# Substitutions in a minibinder against HxlR

The target is the HTH-type transcriptional activator HxlR.

Target sequence: MASVENVTGPTFDPYERGCPSRDLLDQIGSKWAVLVLGELGRNGTSRFGRLRQALEGVSEKMLTQTLRTLERDGLISRTVYPEVPPHVEYELTALGQTLREPLKALTEWSVTHIEEVITAREEYDGRTGRSR

Starting binder sequence: SEEARREIRRLKRELRRLLKRYIRLVKKLPGGHDQDEFDDIIFFLTQSLEGDDFDDDAEVLRRLIRFLRRRIREAEAAQ

Predicted complex (target, then binder):
């Protein structure tokens, strides 16, 4: 049996409704959040403009929103340089660093298996589109 | 401190006006600007103007106004 403290202490189960780790999973599992965290992990401290260029296709609004969410969760930190020219830099926090390996594994999986996934998707769409 | 808040609002209003001008001018330049720097400037100034993500300081706002006025003059000269 688990220790008395473990049995009576607070626990979080992502399979229960209302578990706050569900919100975290939504936030770190979104496409742009994964890519922002990955880019900061690979290339370190980065300016907003560099992040936007590295993440081809992200809108300024979506990147801004993603960065705010990640900063609010304590996964990245923001440093303001109100000098000339003014800019903002982002880097992974110590907590954010703990996500490097899990997210790297996820993105590598996606690249490795994307052709198989596309094939499955096309087969599904063929059945569904024909029924419409 | 009411007068300080009024000055901050006045400076933000001027900065908004300059930012709109700057964006229009830079978009007309035929490949003459650093896109990363442009994105940095737009992001920083938008954050400073839309909320409290940055500490508001009249001296910082005045510095940013001077910076934008310089960049606008440079962009106008490149037209």

All structures here are computed models, and the binding outcomes drawn from them are predictions rather than measurements.

## Candidate 1: D36E

Problem: D36, in the binder's second helix, rests against target G49 and Q53. What happens to binding in the D36E variant?

Solution: It is predicted to go up. E36 keeps both contacts and adds target R50, probably because the longer side chain brings its negative charge nearer that arginine. This candidate becomes the template, the design on which further substitutions are made.

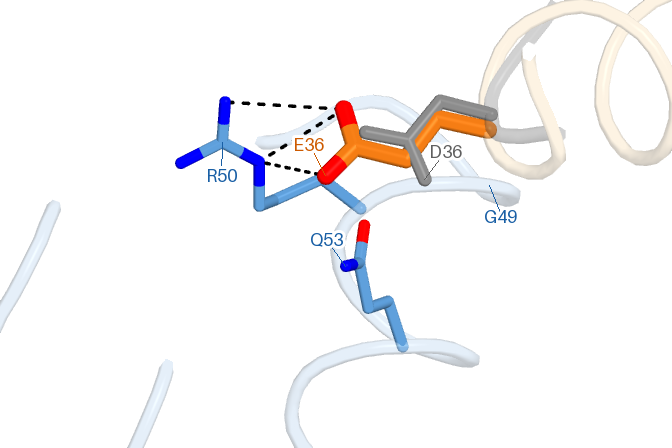
D36E beside target G49, R50 and Q53, with the old side chain gray, the new one orange and target residues blue. The close-ups each come from a single predicted structure, whose polar contacts are dashed; the text counts only contacts that most of the models share.

## Candidate 2: F43L

Problem: Binder F43, in helix 2, nestles among target F48, T64, V88 and Y90. Imagine a version differing from the template only by F43L. How would its affinity compare?

Solution: Predicted affinity is far lower, and the model cannot place the binder reliably. Leucine is also hydrophobic, but probably cannot fill this partly aromatic site as a broad, flat ring does. F43 stays.

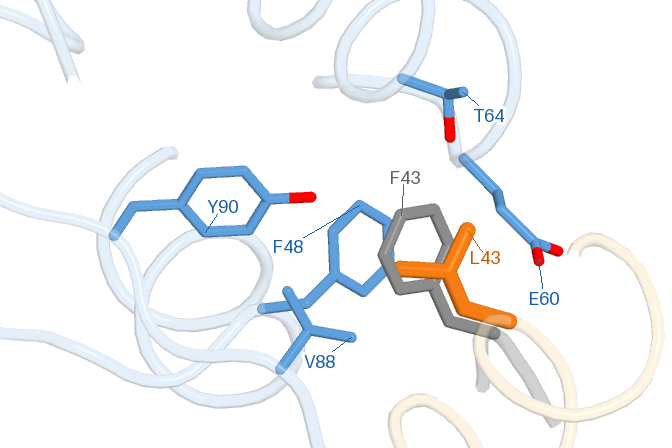
F43L among target F48, T64, V88 and Y90.

## Candidate 3: D39V and V60Y

Problem: Binder D39, in helix 2, forms a salt bridge with target R52, while binder V60, in helix 3, grazes target P82. Could D39V with V60Y give a tighter hold?

Solution: No, the modelled hold is looser. V39 touches target F48, G49 and R52 but cannot form the bridge. Y60 meets target P82 and V84 and hydrogen-bonds to the backbone of P82 and E83, while binder D40 and F44 each lose some contact. The missing charge pair may outweigh the gains, though neither substitution is tested alone. Both are dropped.

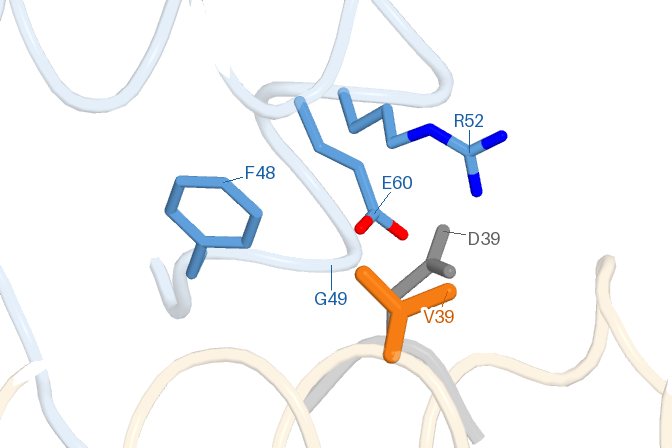
D39V with target F48, G49, R52 and E60.

## Candidate 4: I42K

Problem: Binder I42, in helix 2, only brushes target E60. Where does I42K belong: stronger binder, weaker binder, or no change?

Solution: Stronger binder, by prediction. K42 forms a salt bridge with target E60. A long, positive side chain likely suits this acidic neighbor better than a hydrocarbon does. I42K joins D36E in the template.

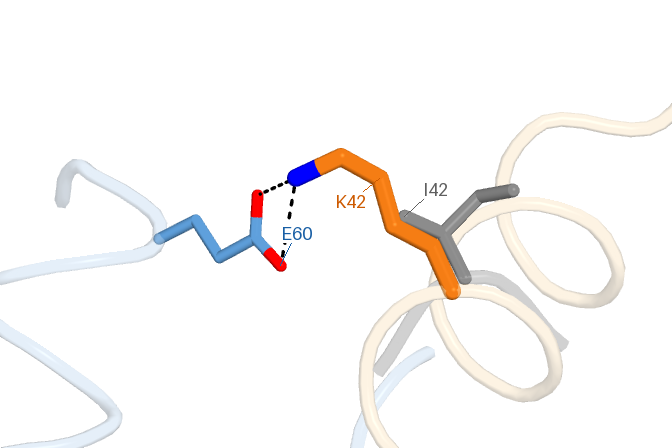
I42K beside target E60.

## Candidate 5: V60I

Problem: In the current template, binder V60 lies against target P82. Does V60I make the binder stickier?

Solution: No, it is predicted to be about equally sticky. I60 touches the same proline, so the extra carbon seems to add little. Elsewhere, binder E36 loses a salt bridge with target R50, and binder I41 loses contact with target P86. The template keeps V60.

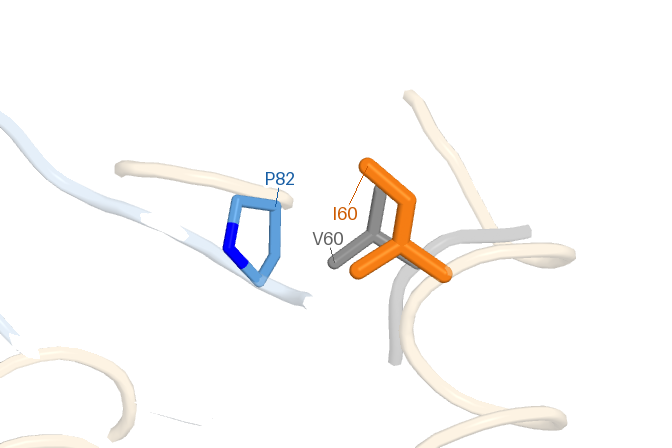
V60I beside target P82.

## Candidate 6: D53S and L64A

Problem: Binder loop residue D53 forms a salt bridge with target R78, and binder L64, in helix 3, leans on target P86. If the binder carried D53S and L64A, would binding get stronger?

Solution: No, it is expected to weaken sharply, and no dependable bound arrangement emerges. Serine removes a charge, and alanine removes most of a hydrophobic side chain facing the target's proline-rich loop. Either loss could be responsible, and neither substitution is kept.

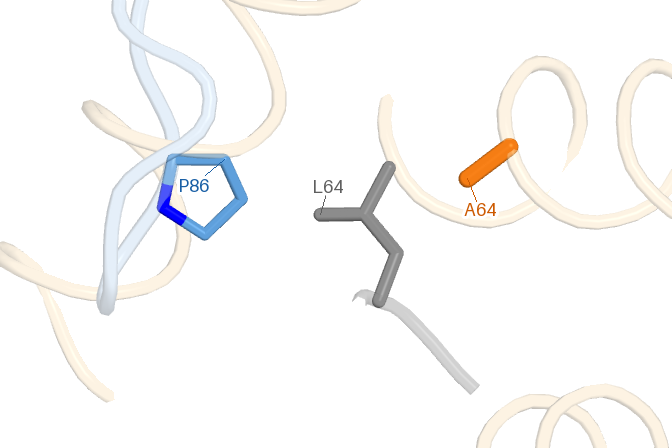
L64A near target P86, with the variant laid onto the template's pose.

## Candidate 7: F44M

Problem: Binder F44, in helix 2, spreads across target V80, Y81, P82, P86, H87 and V88. What happens to binding with F44M?

Solution: It is predicted to stay put. M44 retains all these contacts except target Y81, suggesting that a flexible hydrophobic chain can stand in for the ring here. The template is unchanged.

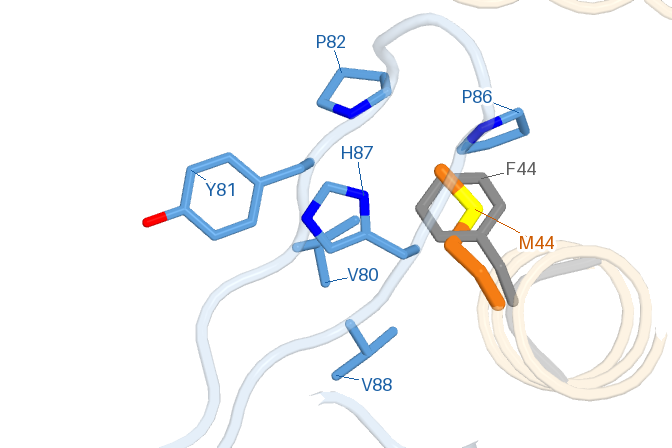
F44M with target V80, Y81, P82, P86, H87 and V88.

## Candidate 8: F54Y and F67M

Problem: Binder loop residue F54 touches target P82, and binder F67, in helix 3, covers target V84, P85 and P86. Imagine the template with F54Y and F67M. How would its affinity compare?

Solution: Computed affinity is roughly unchanged. Y54 and M67 keep the same partners, although binder F44 loses target Y81. Both replacements probably preserve enough nonpolar surface to cover the target loop. Neither is carried forward.

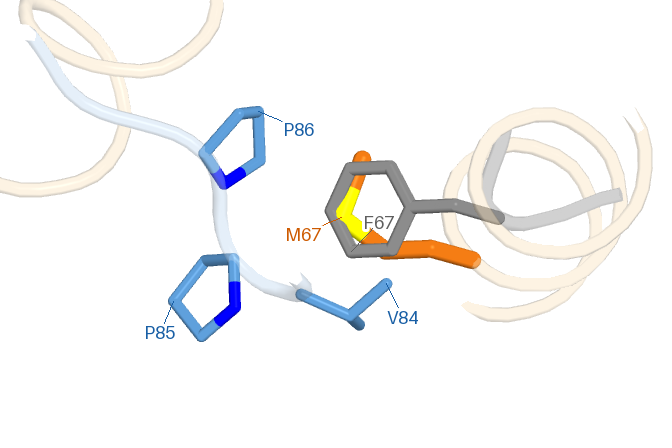
F67M beside target V84, P85 and P86.

## Candidate 9: D40T

Problem: Binder D40, in helix 2, contacts target R47 and H87 and hydrogen-bonds to the backbone of target F48 and G49. Could D40T tighten the hold?

Solution: No, the predicted hold is far looser, with no trustworthy placement of the binder. Target F48 and G49 begin a helix, where exposed backbone NH groups typically welcome a negative charge. Neutral, branched threonine probably cannot reproduce aspartate's fit. D40 stays.

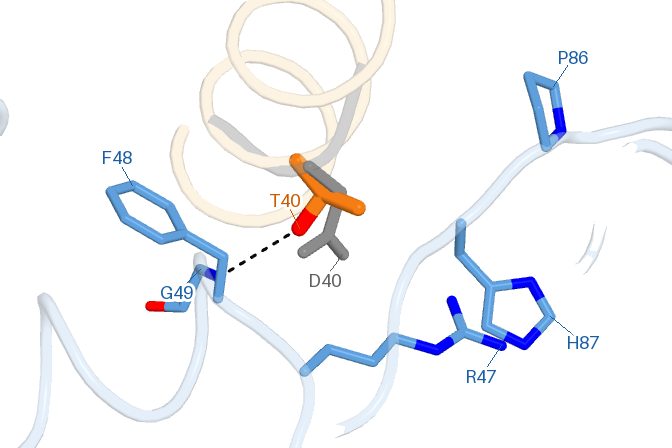
D40T with target R47, F48, G49 and H87.

## Candidate 10: D40N and F43D

Problem: Binder D40 engages the target backbone at F48 and G49, while binder F43 sits among target F48, T64, V88 and Y90. Sort D40N with F43D into a bin: stronger, weaker, or no change.

Solution: Much weaker, in the prediction. N40 keeps the backbone hydrogen bonds but loses target H87. D43 still touches target F48 and, like binder Q47, gains a hydrogen bond to target Y90, but gives up T64 and V88. Binder E36 and I41 also lose contacts. Putting a charge in a largely hydrophobic site is plausibly costly, though neutralizing binder position 40 may contribute. The template stands.

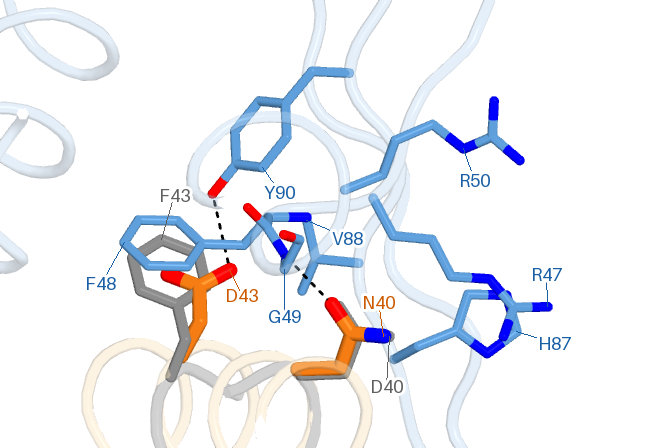
D40N and F43D with target R47, F48, G49, H87, V88 and Y90.

## Candidate 11: E36D

Problem: Binder E36 touches target G49, R50 and Q53 and forms a salt bridge with R50. Does E36D make the binder stickier?

Solution: No, it is modelled as less sticky. D36 keeps target G49 and Q53 but loses R50. Since the charge is the same, reach is the likely difference, in agreement with candidate 1. E36 remains.

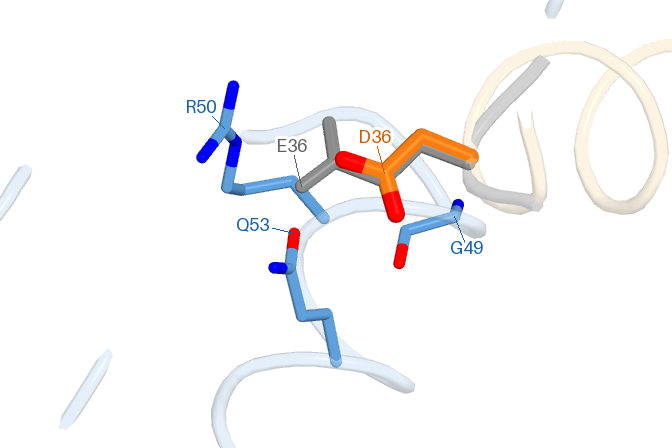
E36D beside target G49, R50 and Q53.

## Candidate 12: D53A

Problem: Binder D53 pairs its charge with target R78. If the binder carried D53A, would binding strengthen?

Solution: No, predicted binding stays about the same, and the template keeps D53. A53 hardly reaches target R78. Binder F54 replaces F44 against target V80, and binder Q47 loses its hydrogen bond to target R68. The salt bridge appears dispensable, which makes L64A the likelier cause in candidate 6, although D53S is not tested alone.

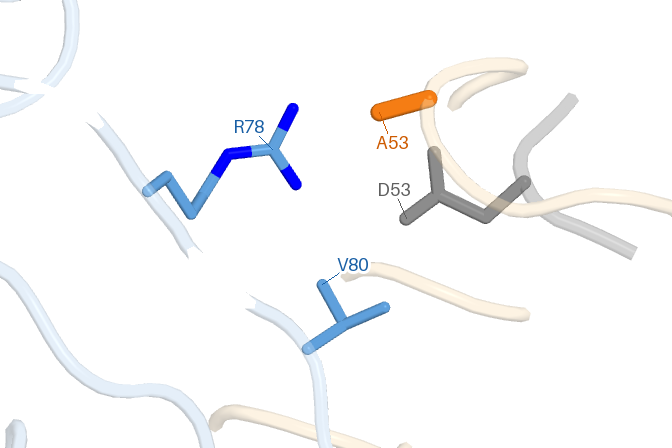
D53A near target R78 and V80.

## Candidate 13: F44A and L68A

Problem: Binder F44 spans target V80 to P82 and P86 to V88, whereas binder L68, in helix 3, has no lasting target contact. What happens to binding with F44A and L68A?

Solution: It is expected to hold level. A44 reaches only target P86 and H87, and A68 stays out of the interface. Binder E36, D39 and Q47 also lose contacts. These losses do not explain the level outcome, but the ring at position 44 seems inessential. The template is unchanged.

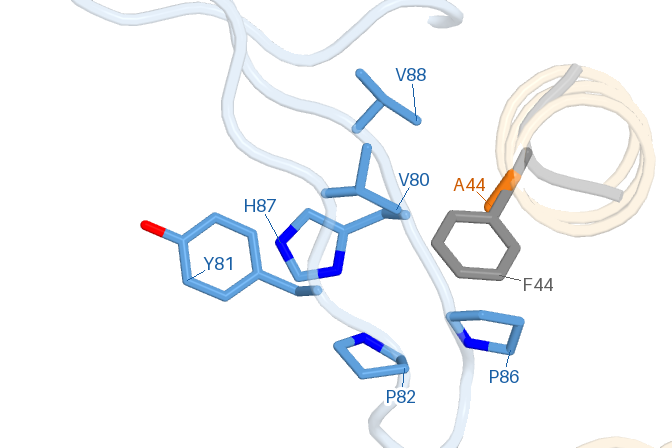
F44A with target V80, Y81, P82, P86, H87 and V88.

## Candidate 14: D40I

Problem: Binder D40 lies against target R47 and H87 while hydrogen-bonding to the target backbone. Imagine changing the template only by D40I. How would its affinity compare?

Solution: Computed affinity is far lower, and the binder's position becomes uncertain. Isoleucine's side chain offers neither charge nor hydrogen bonds, so it probably leaves the target's backbone NH groups without a partner. D40 is retained.

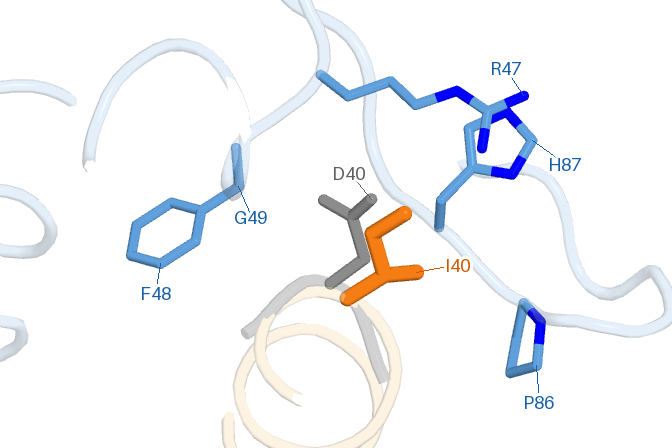
D40I near target R47, F48, G49 and H87, with the variant laid onto the template's pose.

## Candidate 15: D40Y and D53Y

Problem: Binder D40 hydrogen-bonds to target F48 and G49, and binder D53 bridges to target R78. Could D40Y with D53Y give a tighter hold?

Solution: No, a much looser hold is predicted, without a reliable model of the complex. A bulky, neutral ring at position 40 is the likelier problem, since position 53 tolerates losing its charge, but Y53 could add a penalty of its own. Both are discarded.

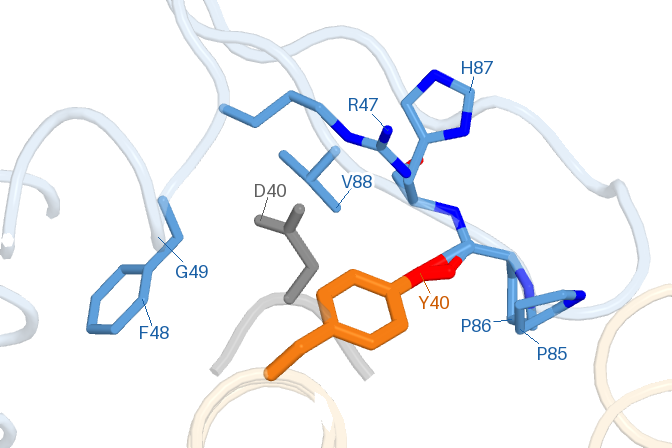
D40Y with target R47, F48, G49, P86 and H87.

## Candidate 16: R70K

Problem: Binder R70, in helix 3, makes no persistent contact with the target. Is R70K a stronger binder, a weaker binder, or no change?

Solution: Essentially no change is predicted. K70 likewise finds no regular partner, and binder F44 slips off target V80. Keeping the charge at a position outside the interface probably disturbs little. The template keeps R70.

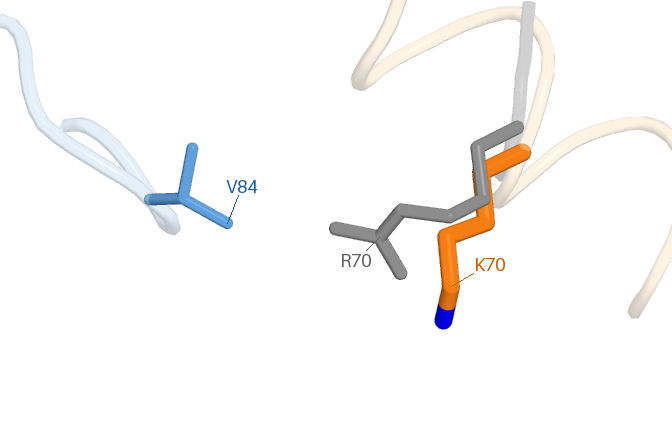
R70K shown with target V84.

## Candidate 17: D39Q and D40S

Problem: Binder D39 touches target F48 and bridges to target R52, next to binder D40 and its hydrogen bonds to the target backbone. Do D39Q and D40S make the binder stickier?

Solution: No, it is predicted to be far less sticky, and its contacts cannot be assigned with confidence. The pair removes neighboring negative charges from an arginine-rich part of the target. That is a plausible cause, though the substitutions' effects cannot be separated. Both aspartates stay.

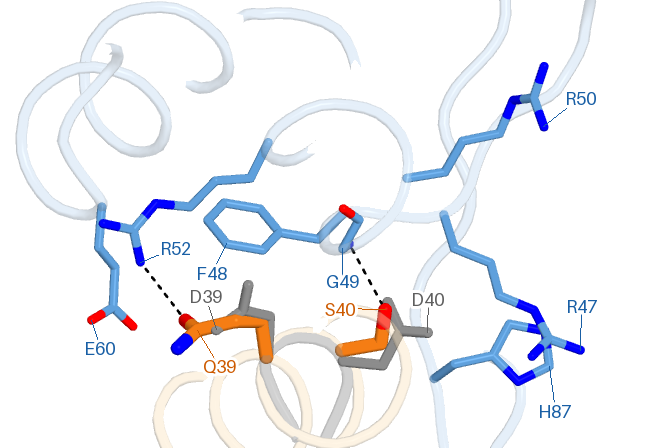
D39Q and D40S with target R47, F48, G49, R50 and R52.

## Candidate 18: F44A and S48I

Problem: Binder F44 covers the target patch that includes V80, P82, P86 and H87. Binder S48, a turn further along helix 2, has no consistent target contact. If the binder carried F44A and S48I, would binding get stronger?

Solution: Yes, predicted binding gets much stronger, and this candidate becomes the template. A44 keeps target P86 and H87, while I48 takes over target V80 and P82. Binder L45 gains target P86, binder F54 gains target V80, and binder Q47 switches its hydrogen bond from target R68 to R78. Binder E36 loses its salt bridge with target R50 and its contact with Q53.

F44A brings no gain alongside L68A, which suggests that the new hydrophobic side chain matters. However, alanine may make room for it, and S48I is not tested alone, so the credit belongs to the pair.

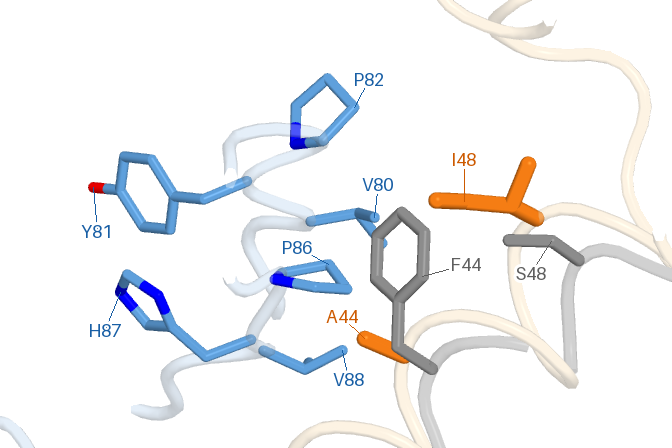
F44A and S48I with target V80, P82, P86 and H87.

## Candidate 19: F43L and F67I

Problem: Binder F43 contacts target F48, T64, V88 and Y90, and binder F67 lies over target V84, P85 and P86. What happens to binding with F43L and F67I?

Solution: It is predicted to fall steeply. L43 keeps only target F48 and V88, I67 keeps only target V84, and binder I41 loses target P86. Binder E50 gains a salt bridge with target R68 and binder E36 regains target Q53, but binder D53 now sits near the like charge of target E71. Thinner hydrophobic packing is the likely cause. F43L is damaging alone in candidate 2, while the share of F67I is unknown. Neither is kept.

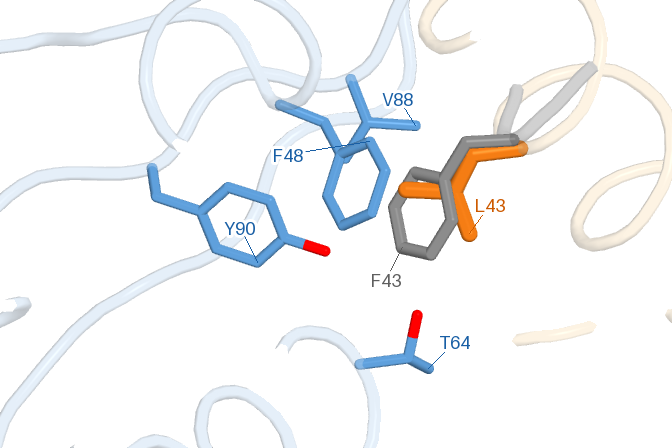
F43L with target F48, T64, V88 and Y90.

## The resulting design

Candidate 18 is the best overall. It carries D36E, I42K, F44A and S48I, has a confidently modelled interface, and is predicted to bind far better than the start.

Final sequence: SEEARREIRRLKRELRRLLKRYIRLVKKLPGGHDQEEFDDIKFALTQILEGDDFDDDAEVLRRLIRFLRRRIREAEAAQ

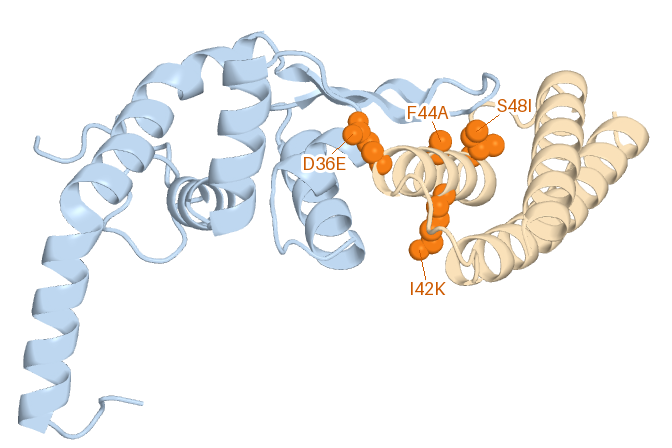
The whole final complex, with the target pale blue, the binder pale orange and side chains that differ from the start as orange spheres.

## What HxlR wants from a binder

The predictions favor two anchors on binder helix 2: aspartate at 40, facing the target backbone beside R47, and phenylalanine at 43, among target F48, T64, V88 and Y90. Around them, they favor complementary charges with enough reach: glutamate at 36 near target R50, lysine at 42 opposite target E60, and probably aspartate at 39 opposite target R52.

Along target V80 to P86, the models prefer hydrophobic cover, best supplied here by a small binder A44 paired with I48. Binder L64 and F67 probably help, although neither is varied alone. Binder D53A, V60I and R70K make little predicted difference.

The changes to avoid are replacing binder D40, shrinking or charging binder F43 and, less certainly, neutralizing binder D39 or trimming the helix 3 side chains that cover the target's proline-rich loop.